A helical minibinder against transmembrane protein 254

The starting design was a 72-residue minibinder with two helices, joined by an acidic loop, that lay against the helices of transmembrane protein 254 from Ostreidae. All structures and binding outcomes described here are model predictions, and experiments might show otherwise.

Target sequence: MADANYFRFVNVGWAILISTGLAVLAWSYHDPEGIPWIFGPLGQLGTFLGKTYPKVIKNIYYGTIVIHVLEALYSIKVCSDKGLSSSATGKWFLQTFVFGFASFLQLNKAKKVKLT

Starting design: QKEMVKMAVSFMKIYMAIQLIMLINELKEDEEDDDDDEESKEERKPTILMGAIHQSLMYIFMLQLLEEFESQ

Backbone model:
Amino acid sequence: MADANYFRFVNVGWAILISTGLAVLAWSYHDPEGIPWIFGPLGQLGTFLGKTYPKVIKNIYYGTIVIHVLEALYSIKVCSDKGLSSSATGKWFLQTFVFGFASFLQLNKAKKVKLT
Amino acid sequence: QKEMVKMAVSFMKIYMAIQLIMLINELKEDEEDDDDDEESKEERKPTILMGAIHQSLMYIFMLQLLEEFESQ
């Protein structure tokens, strides 16, 4: 059923994976020695790369931001094409900025809103 | 350290494989008969392009890591 306010959260498994990766990446760039031990081997890898290969981490950090911004901007167009409300569009933009491509897996499932 | 670089490359490869699986799942959900209108096809093309861009960037970052490893 079409719904102008359609919004679905990204798959929980993907949300956890992406949030963990982004957190480690941000720490690796800004403060590699400060990565909490709770991240385990991924955190150790982030500390290593941030200290030993900071140029690579910098490129990944900014590349991720650029890609997420572009994807978030494109999500506005997709929401407009589907006839979603401004409120729903804002939710999709924010979610897509945070979770990138994974958000589109849910957004593409939204049915177009038909004229009443 | 060589072992840590190998681990980093392995994680990057796994990420690329997961992205490919996500793209395949998106294509699989696009039923040919039910979603064969022009609007459905237009939505699918940009998503495929985004996936290809992510794969290309991850590959480039892997090459950069390996190049810097050899220079250190």
């Amino acid at each position: 059923m079409a719904d102008a306010n359609y919004f679905r959260f990204v798959n929980v498994g993907w949300a956890i994976l992406i949030s963990t990766g982004l957190a480690v990446l941000a720490w690796s760039y800004h403060d590699p020695e400060g990565i909490p031990w709770i991240f385990g081997p991924l955190g150790q890898l982030g500390t290593f790369l941030g200290k030993t290969y900071p140029k690579v981490i910098k490129n990944i950090y900014y590349g991720t931001i650029v890609i997420h911004v572009l994807e978030a901007l494109y999500s506005i167009k997709v929401c407009s094409d589907k006839g979603l409300s401004s409120s729903a569009t804002g939710k999709w933009f924010l979610q897509t900025f945070v979770f990138g491509f994974a958000s589109f897996l849910q957004l593409n499932k939204a049915k177009k809103v038909k004229l009443t | 350290q060589k072992e840590m670089v190998k681990m980093a490359v392995s994680f990057m490869k796994i990420y690329m494989a997961i992205q490919l699986i996500m793209l395949i799942n998106e294509l699989k959900e696009d039923e040919e008969d039910d979603d064969d209108d022009e609007e459905s096809k237009e939505e699918r093309k940009p998503t495929i392009l985004m996936g290809a861009i992510h794969q290309s960037l991850m590959y480039i970052f892997m090459l950069q890591l390996l190049e810097e490893f050899e220079s250190q």

The binder's first helix ran along a hydrophobic stretch of the target that included F48, L49, L45 and W14. Its second helix passed the target's Y74, F101 and I67 and ended beside V56 and Y53. Polar links included a salt bridge from binder E43 to target K82 and hydrogen bonds from binder T47 and Q64 to target N108 and N59, respectively. Each round mutated the current lead, initially this design, and was compared with it.

Round 1 introduced G51A in the second helix, which made a far better predicted binder and became the current lead. The glycine had only grazed target F101, whereas the alanine's methyl group rested against the ring. Filling that gap probably helped, as may alanine's stronger preference for a helix. Elsewhere, binder M7 reached target L45 and binder E26 formed a hydrogen bond to target W14, while the binder's C-terminal end loosened its contacts with target K55 and Y53.

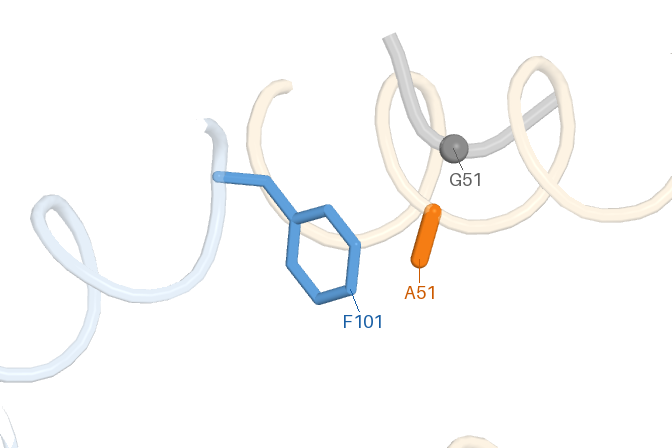
G51A beside target F101, with the old side chain in gray, the new one in orange and the target's residues in blue. Throughout, dashed lines are the polar contacts of just the one model drawn; the text counts only contacts that most of the models share.

In round 2, Q19E/F69Y left predicted binding about the same and was not kept. Glutamine 19, in the first helix, had lain against target W14 and L17, and the glutamate retained only W14. Near the end of the second helix, the tyrosine met target Y53 more fully than the phenylalanine had. A small loss and a small gain may have cancelled, or neither may have mattered.

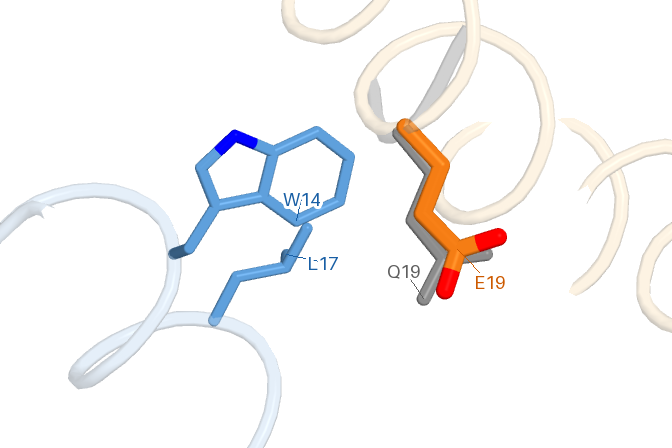
Q19E with target W14 and L17.

Round 3 tested L65M, and the result was a far poorer predicted binder. The leucine, in the second helix, had nestled among target L49, Y53 and V56, but the methionine missed L49. Farther along the helix, binder M50 lost target Y74 and binder H54 lost target I67. A branched leucine seems to fill this hydrophobic patch better than a slender, flexible methionine, so it stayed.

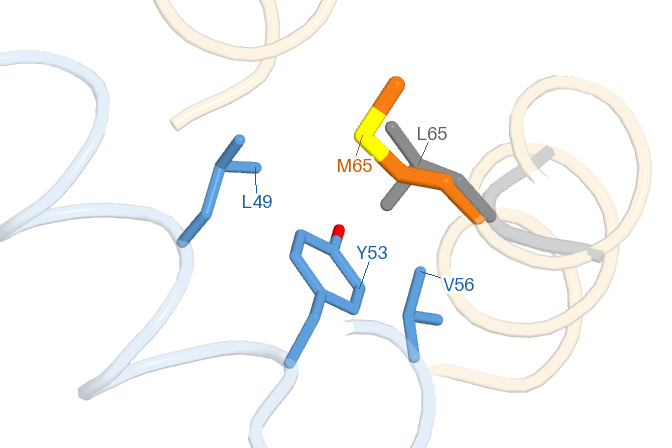
L65M among target L49, Y53 and V56.

The mutations of round 4, V5N/L23I/F69L, gave a far poorer predicted binder and were discarded. The variant could not be placed on the target with confidence, so its contacts are unknown. In the current lead, binder V5 touched target F48 and Y53, binder L23 touched target W14 and L105, and binder F69 skimmed target Y53. A polar asparagine would suit the aromatic surface poorly, and isoleucine's branch near the backbone could disturb the first helix, but the responsible mutation was not isolated.

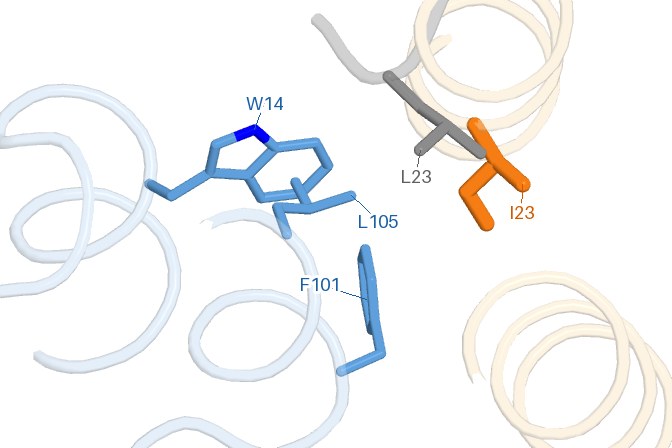
L23I with target W14, F101 and L105.

With H54Y, round 5 produced a poorer predicted binder, and the histidine was retained. It sat in the middle of the second helix against target I67 and F101 and formed a hydrogen bond to target E71. The tyrosine kept these interactions and added a hydrogen bond to target H68, so its own contacts do not explain the decline. Binder M50 did lose target Y74, which suggests that the larger ring shifted its neighbours.

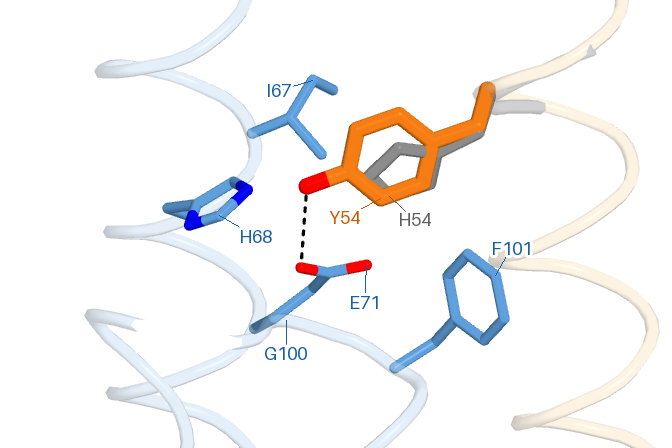
H54Y with target I67, H68, E71, G100 and F101.

Round 6 combined F11N/E68Q into a far poorer predicted binder, which was dropped. In the first helix, the phenylalanine had covered target P41, L42 and L45, while the small, polar asparagine reached only L45. In the second, the glutamine kept the glutamate's contact with target Y53 and added V56, which binder L65 lost. The missing aromatic cover is a plausible cause, though the mutations were not tested separately.

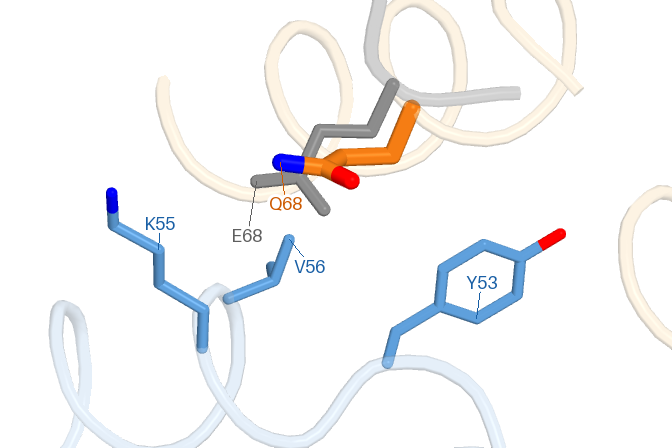
E68Q near target Y53, K55 and V56.

Round 7 brought E26D/D30A, late in the first helix. This was a better predicted binder and became the current lead. The shorter aspartate preserved both the hydrogen bond to target W14 and the contact with target L105. Binder D30 had only brushed target K109, and the alanine had no lasting partner. Elsewhere, binder E68 gained target V56 as binder L65 lost it, and binder L23 and E43 lost contacts with target L105 and N108, respectively. These contacts do not account for the gain, and neither mutation can be credited alone.

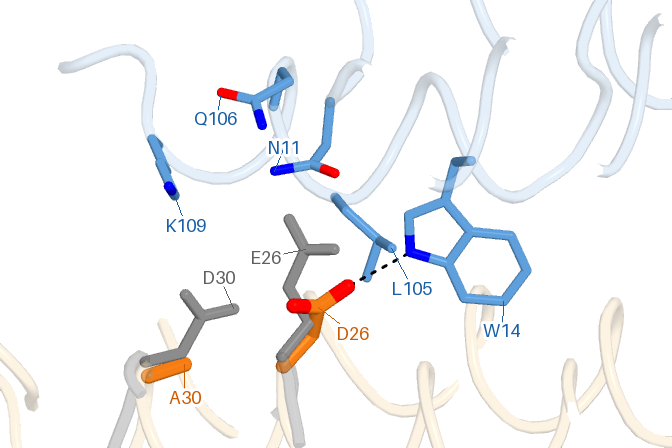
E26D/D30A with target N11, W14, L105, Q106 and K109.

D33E, in round 8, yielded a poorer predicted binder and was not adopted. Neither acid at this position in the connecting loop made a persistent contact with the target. Binder I53 newly touched target I67, but nothing at the interface explains the decline.

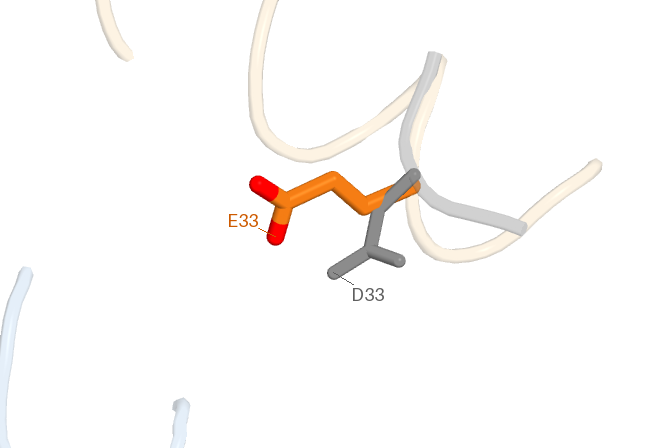
D33E, with no target residue close enough to be drawn.

Round 9 tried Q1N/K13T/D34Q, a poorer predicted binder that was set aside. At the N-terminus, asparagine lay against target F48 as glutamine had. Position 13, in the first helix, had no regular partner before or after, and the new loop glutamine only grazed target N108 and K109. The losses came elsewhere, with binder Y15 leaving target G21 and binder H54 no longer fitting against target I67 and E71. Threonine's weaker helix preference could have contributed, but the cause was not isolated.

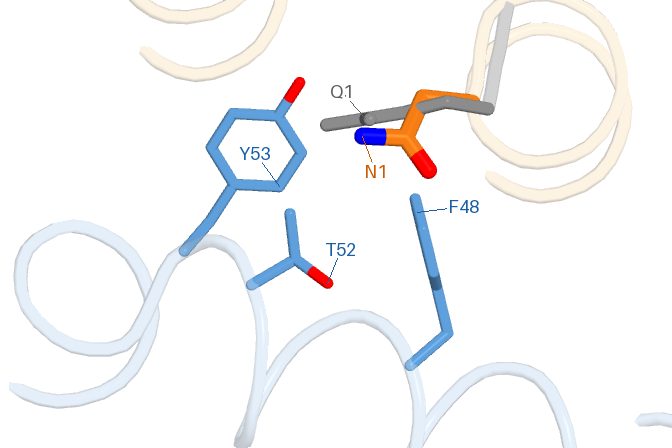
Q1N near target F48, T52 and Y53.

In round 10, M22T made the design a far poorer predicted binder and was rejected. The methionine had stretched from the first helix across target G13 and W14. The threonine kept W14 but exchanged G13 for L105, and the helix's other contacts shifted. Binder M7 lost target L45, binder F11 lost target P41, and binder Y15 lost its hydrogen bond to the backbone of target L17. New contacts from binder A8, I18 and L65 evidently did not compensate. A long, nonpolar side chain here probably helps seat the whole helix.

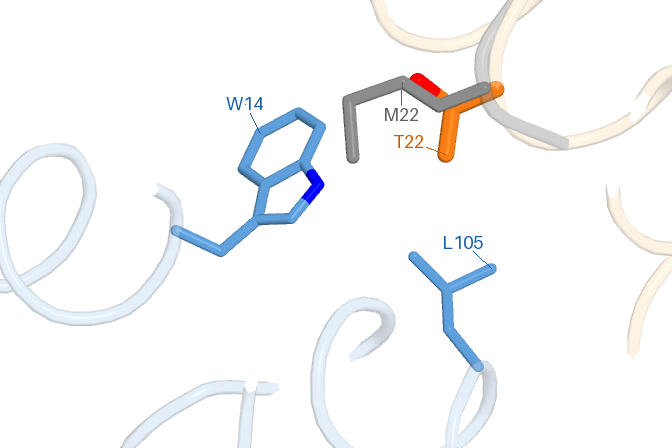
M22T with target W14 and L105, the old binder laid onto the new pose.

Round 11 paired Y15Q/D26F, both in the first helix, and gave a far poorer predicted binder that went no further. The tyrosine had lain over target L17 and G21 while bonding to the L17 backbone, but the glutamine found no steady partner. The phenylalanine touched target L105 and N108 but could not replace the aspartate's hydrogen bond to target W14. Binder M7 and F11 again lost target L45 and P41, respectively. Either mutation, or both, could have unseated the helix.

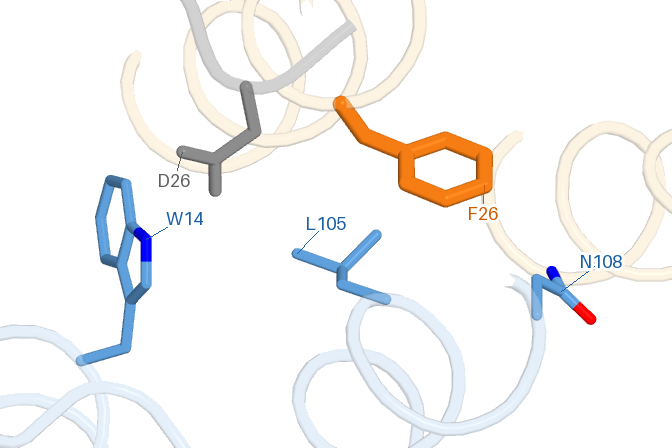
D26F with target W14, L105 and N108.

Predicted binding was essentially unchanged by Y59L in round 12, and the current lead stood. Neither side chain at this second-helix position engaged the target consistently, which probably explains the tolerance.

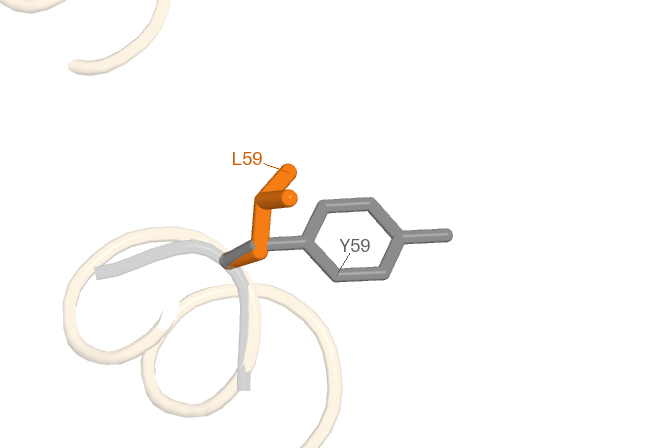
Y59L, with no target residue near enough to be shown.

Round 13 made E31A, neither a better nor a poorer predicted binder, and it was not carried forward. The glutamate, at the end of the first helix, had no stable target contact, and neither did the alanine. Its charge appeared dispensable.

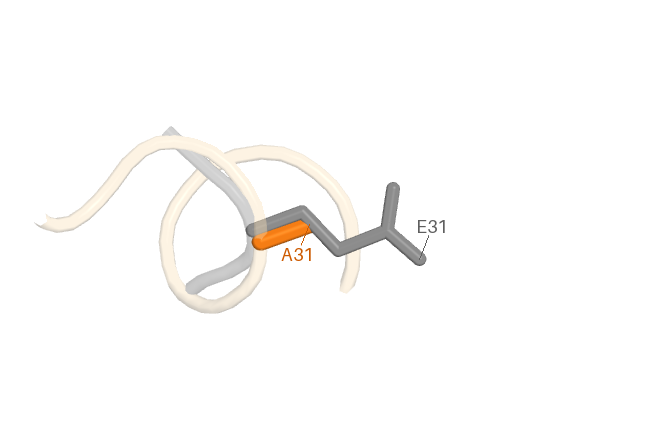
E31A, with no target residue within drawing range.

In round 14, Y15W/F69A was about as good a predicted binder as the current lead and did not replace it. The tryptophan gave up the hydrogen bond to the backbone of target L17 but covered target L17, T20, G21 and L42. Broader aromatic contact may have made up for that bond. At binder position 69, even alanine touched target Y53, suggesting that a large ring was unnecessary there.

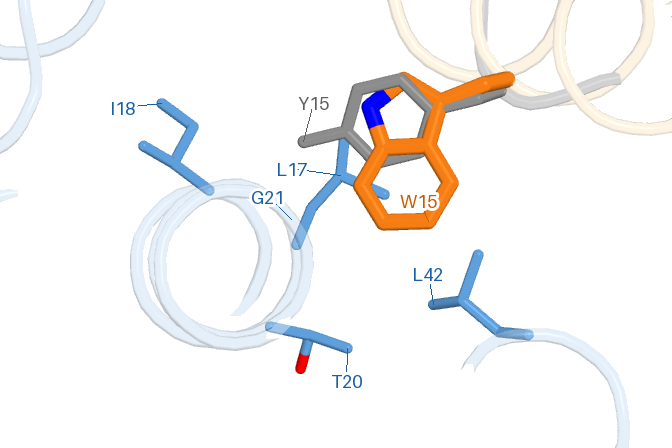
Y15W with target L17, I18, T20, G21 and L42.

Round 15 introduced Q1N/F61G/L66K, a better predicted binder that became the current lead. Binder position 1 kept target F48, and position 66, in the second helix, had no steady target contact as leucine or lysine. Binder F61 had leaned on target N59 and I60, whereas the glycine only skimmed target V56 and I60. Meanwhile, binder I53 gained target I67, binder L57 gained target T64, and binder E43 recovered a backbone hydrogen bond to target N108, though binder E68 lost target V56. Removing the ring may have let the helix settle closer, and lysine may suit an exposed site, but no mutation was tested alone.

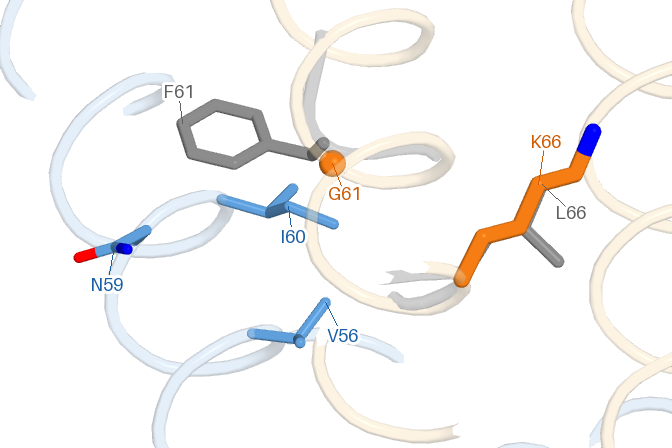
F61G/L66K with target V56, N59 and I60.

F69Y by itself, in round 16, left predicted binding much as it was and was not kept. Both rings made only glancing contact with target Y53, so the added hydroxyl apparently had little to offer.

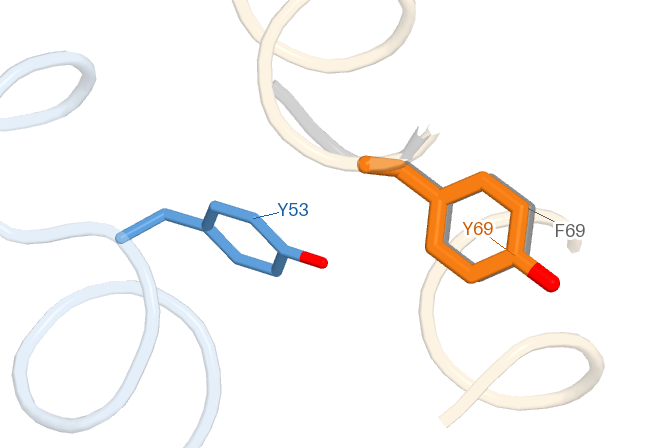
F69Y beside target Y53.

Round 17 combined L65M/F69Y and produced a poorer predicted binder, leaving the current lead in place. Where leucine had met target L49, Y53 and V56, methionine this time missed V56. The tyrosine still only brushed target Y53. Binder H54 lost its close fit against target E71, while binder D35 gained a salt bridge to target K111. Since F69Y alone had been neutral, L65M was the likely cause, in agreement with round 3.

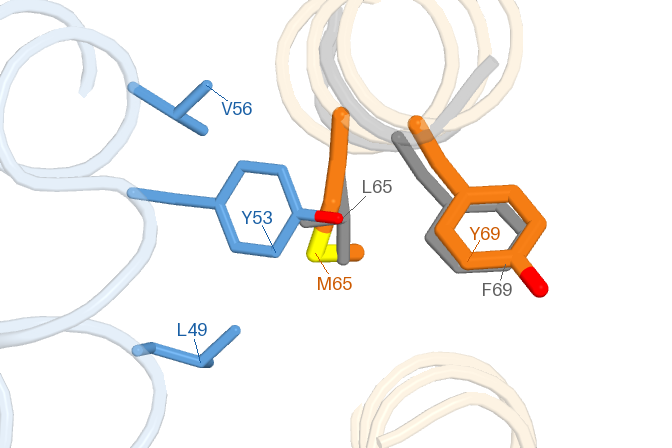
L65M/F69Y with target L49, Y53 and V56.

The best design overall was the one from round 15, carrying Q1N/E26D/D30A/G51A/F61G/L66K. It was a far better predicted binder than the starting design, and its interface was modelled with confidence.

Final design: NKEMVKMAVSFMKIYMAIQLIMLINDLKEAEEDDDDDEESKEERKPTILMAAIHQSLMYIGMLQLKEEFESQ

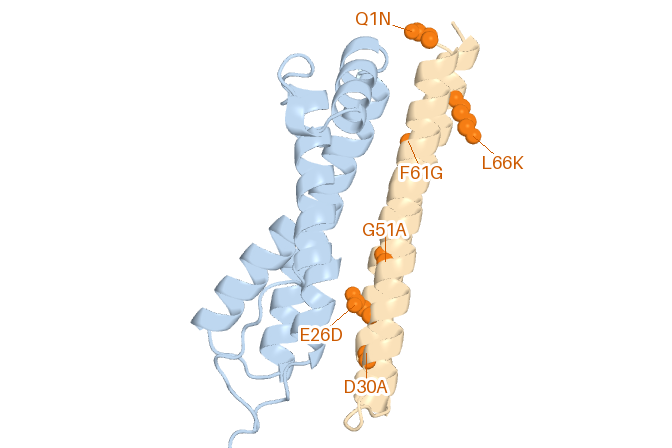
The whole final complex, with the target in pale blue, the binder in pale orange and the side chains that differ from the start as orange spheres.

Against this target, the predictions favor closely fitted nonpolar side chains on both helices. The clearest evidence supports alanine at binder position 51 against target F101, leucine at 65 among target L49, Y53 and V56, methionine at 22 over target G13 and W14, and histidine at 54 beside target I67, E71 and F101. Combined mutations suggest, less firmly, an aromatic ring at 11 over target P41, L42 and L45, another at 15 over target L17 and G21, a small acid at 26 bonding to target W14, and little bulk at 61. The final model also relies on binder M50 against target Y74, F101 and F104, and on polar links from binder E43, T47 and Q64, although none of these was mutated.

The predictions disfavor short polar residues on the first helix's hydrophobic face, methionine at 65 and tyrosine at 54, despite its extra hydrogen bond. Binder positions 31, 59 and 69 tolerated change, but the loop did not always do so, even where it lay clear of the target. Above all, the predictions favor side chains that fit their own site while leaving the rest of the helix seated.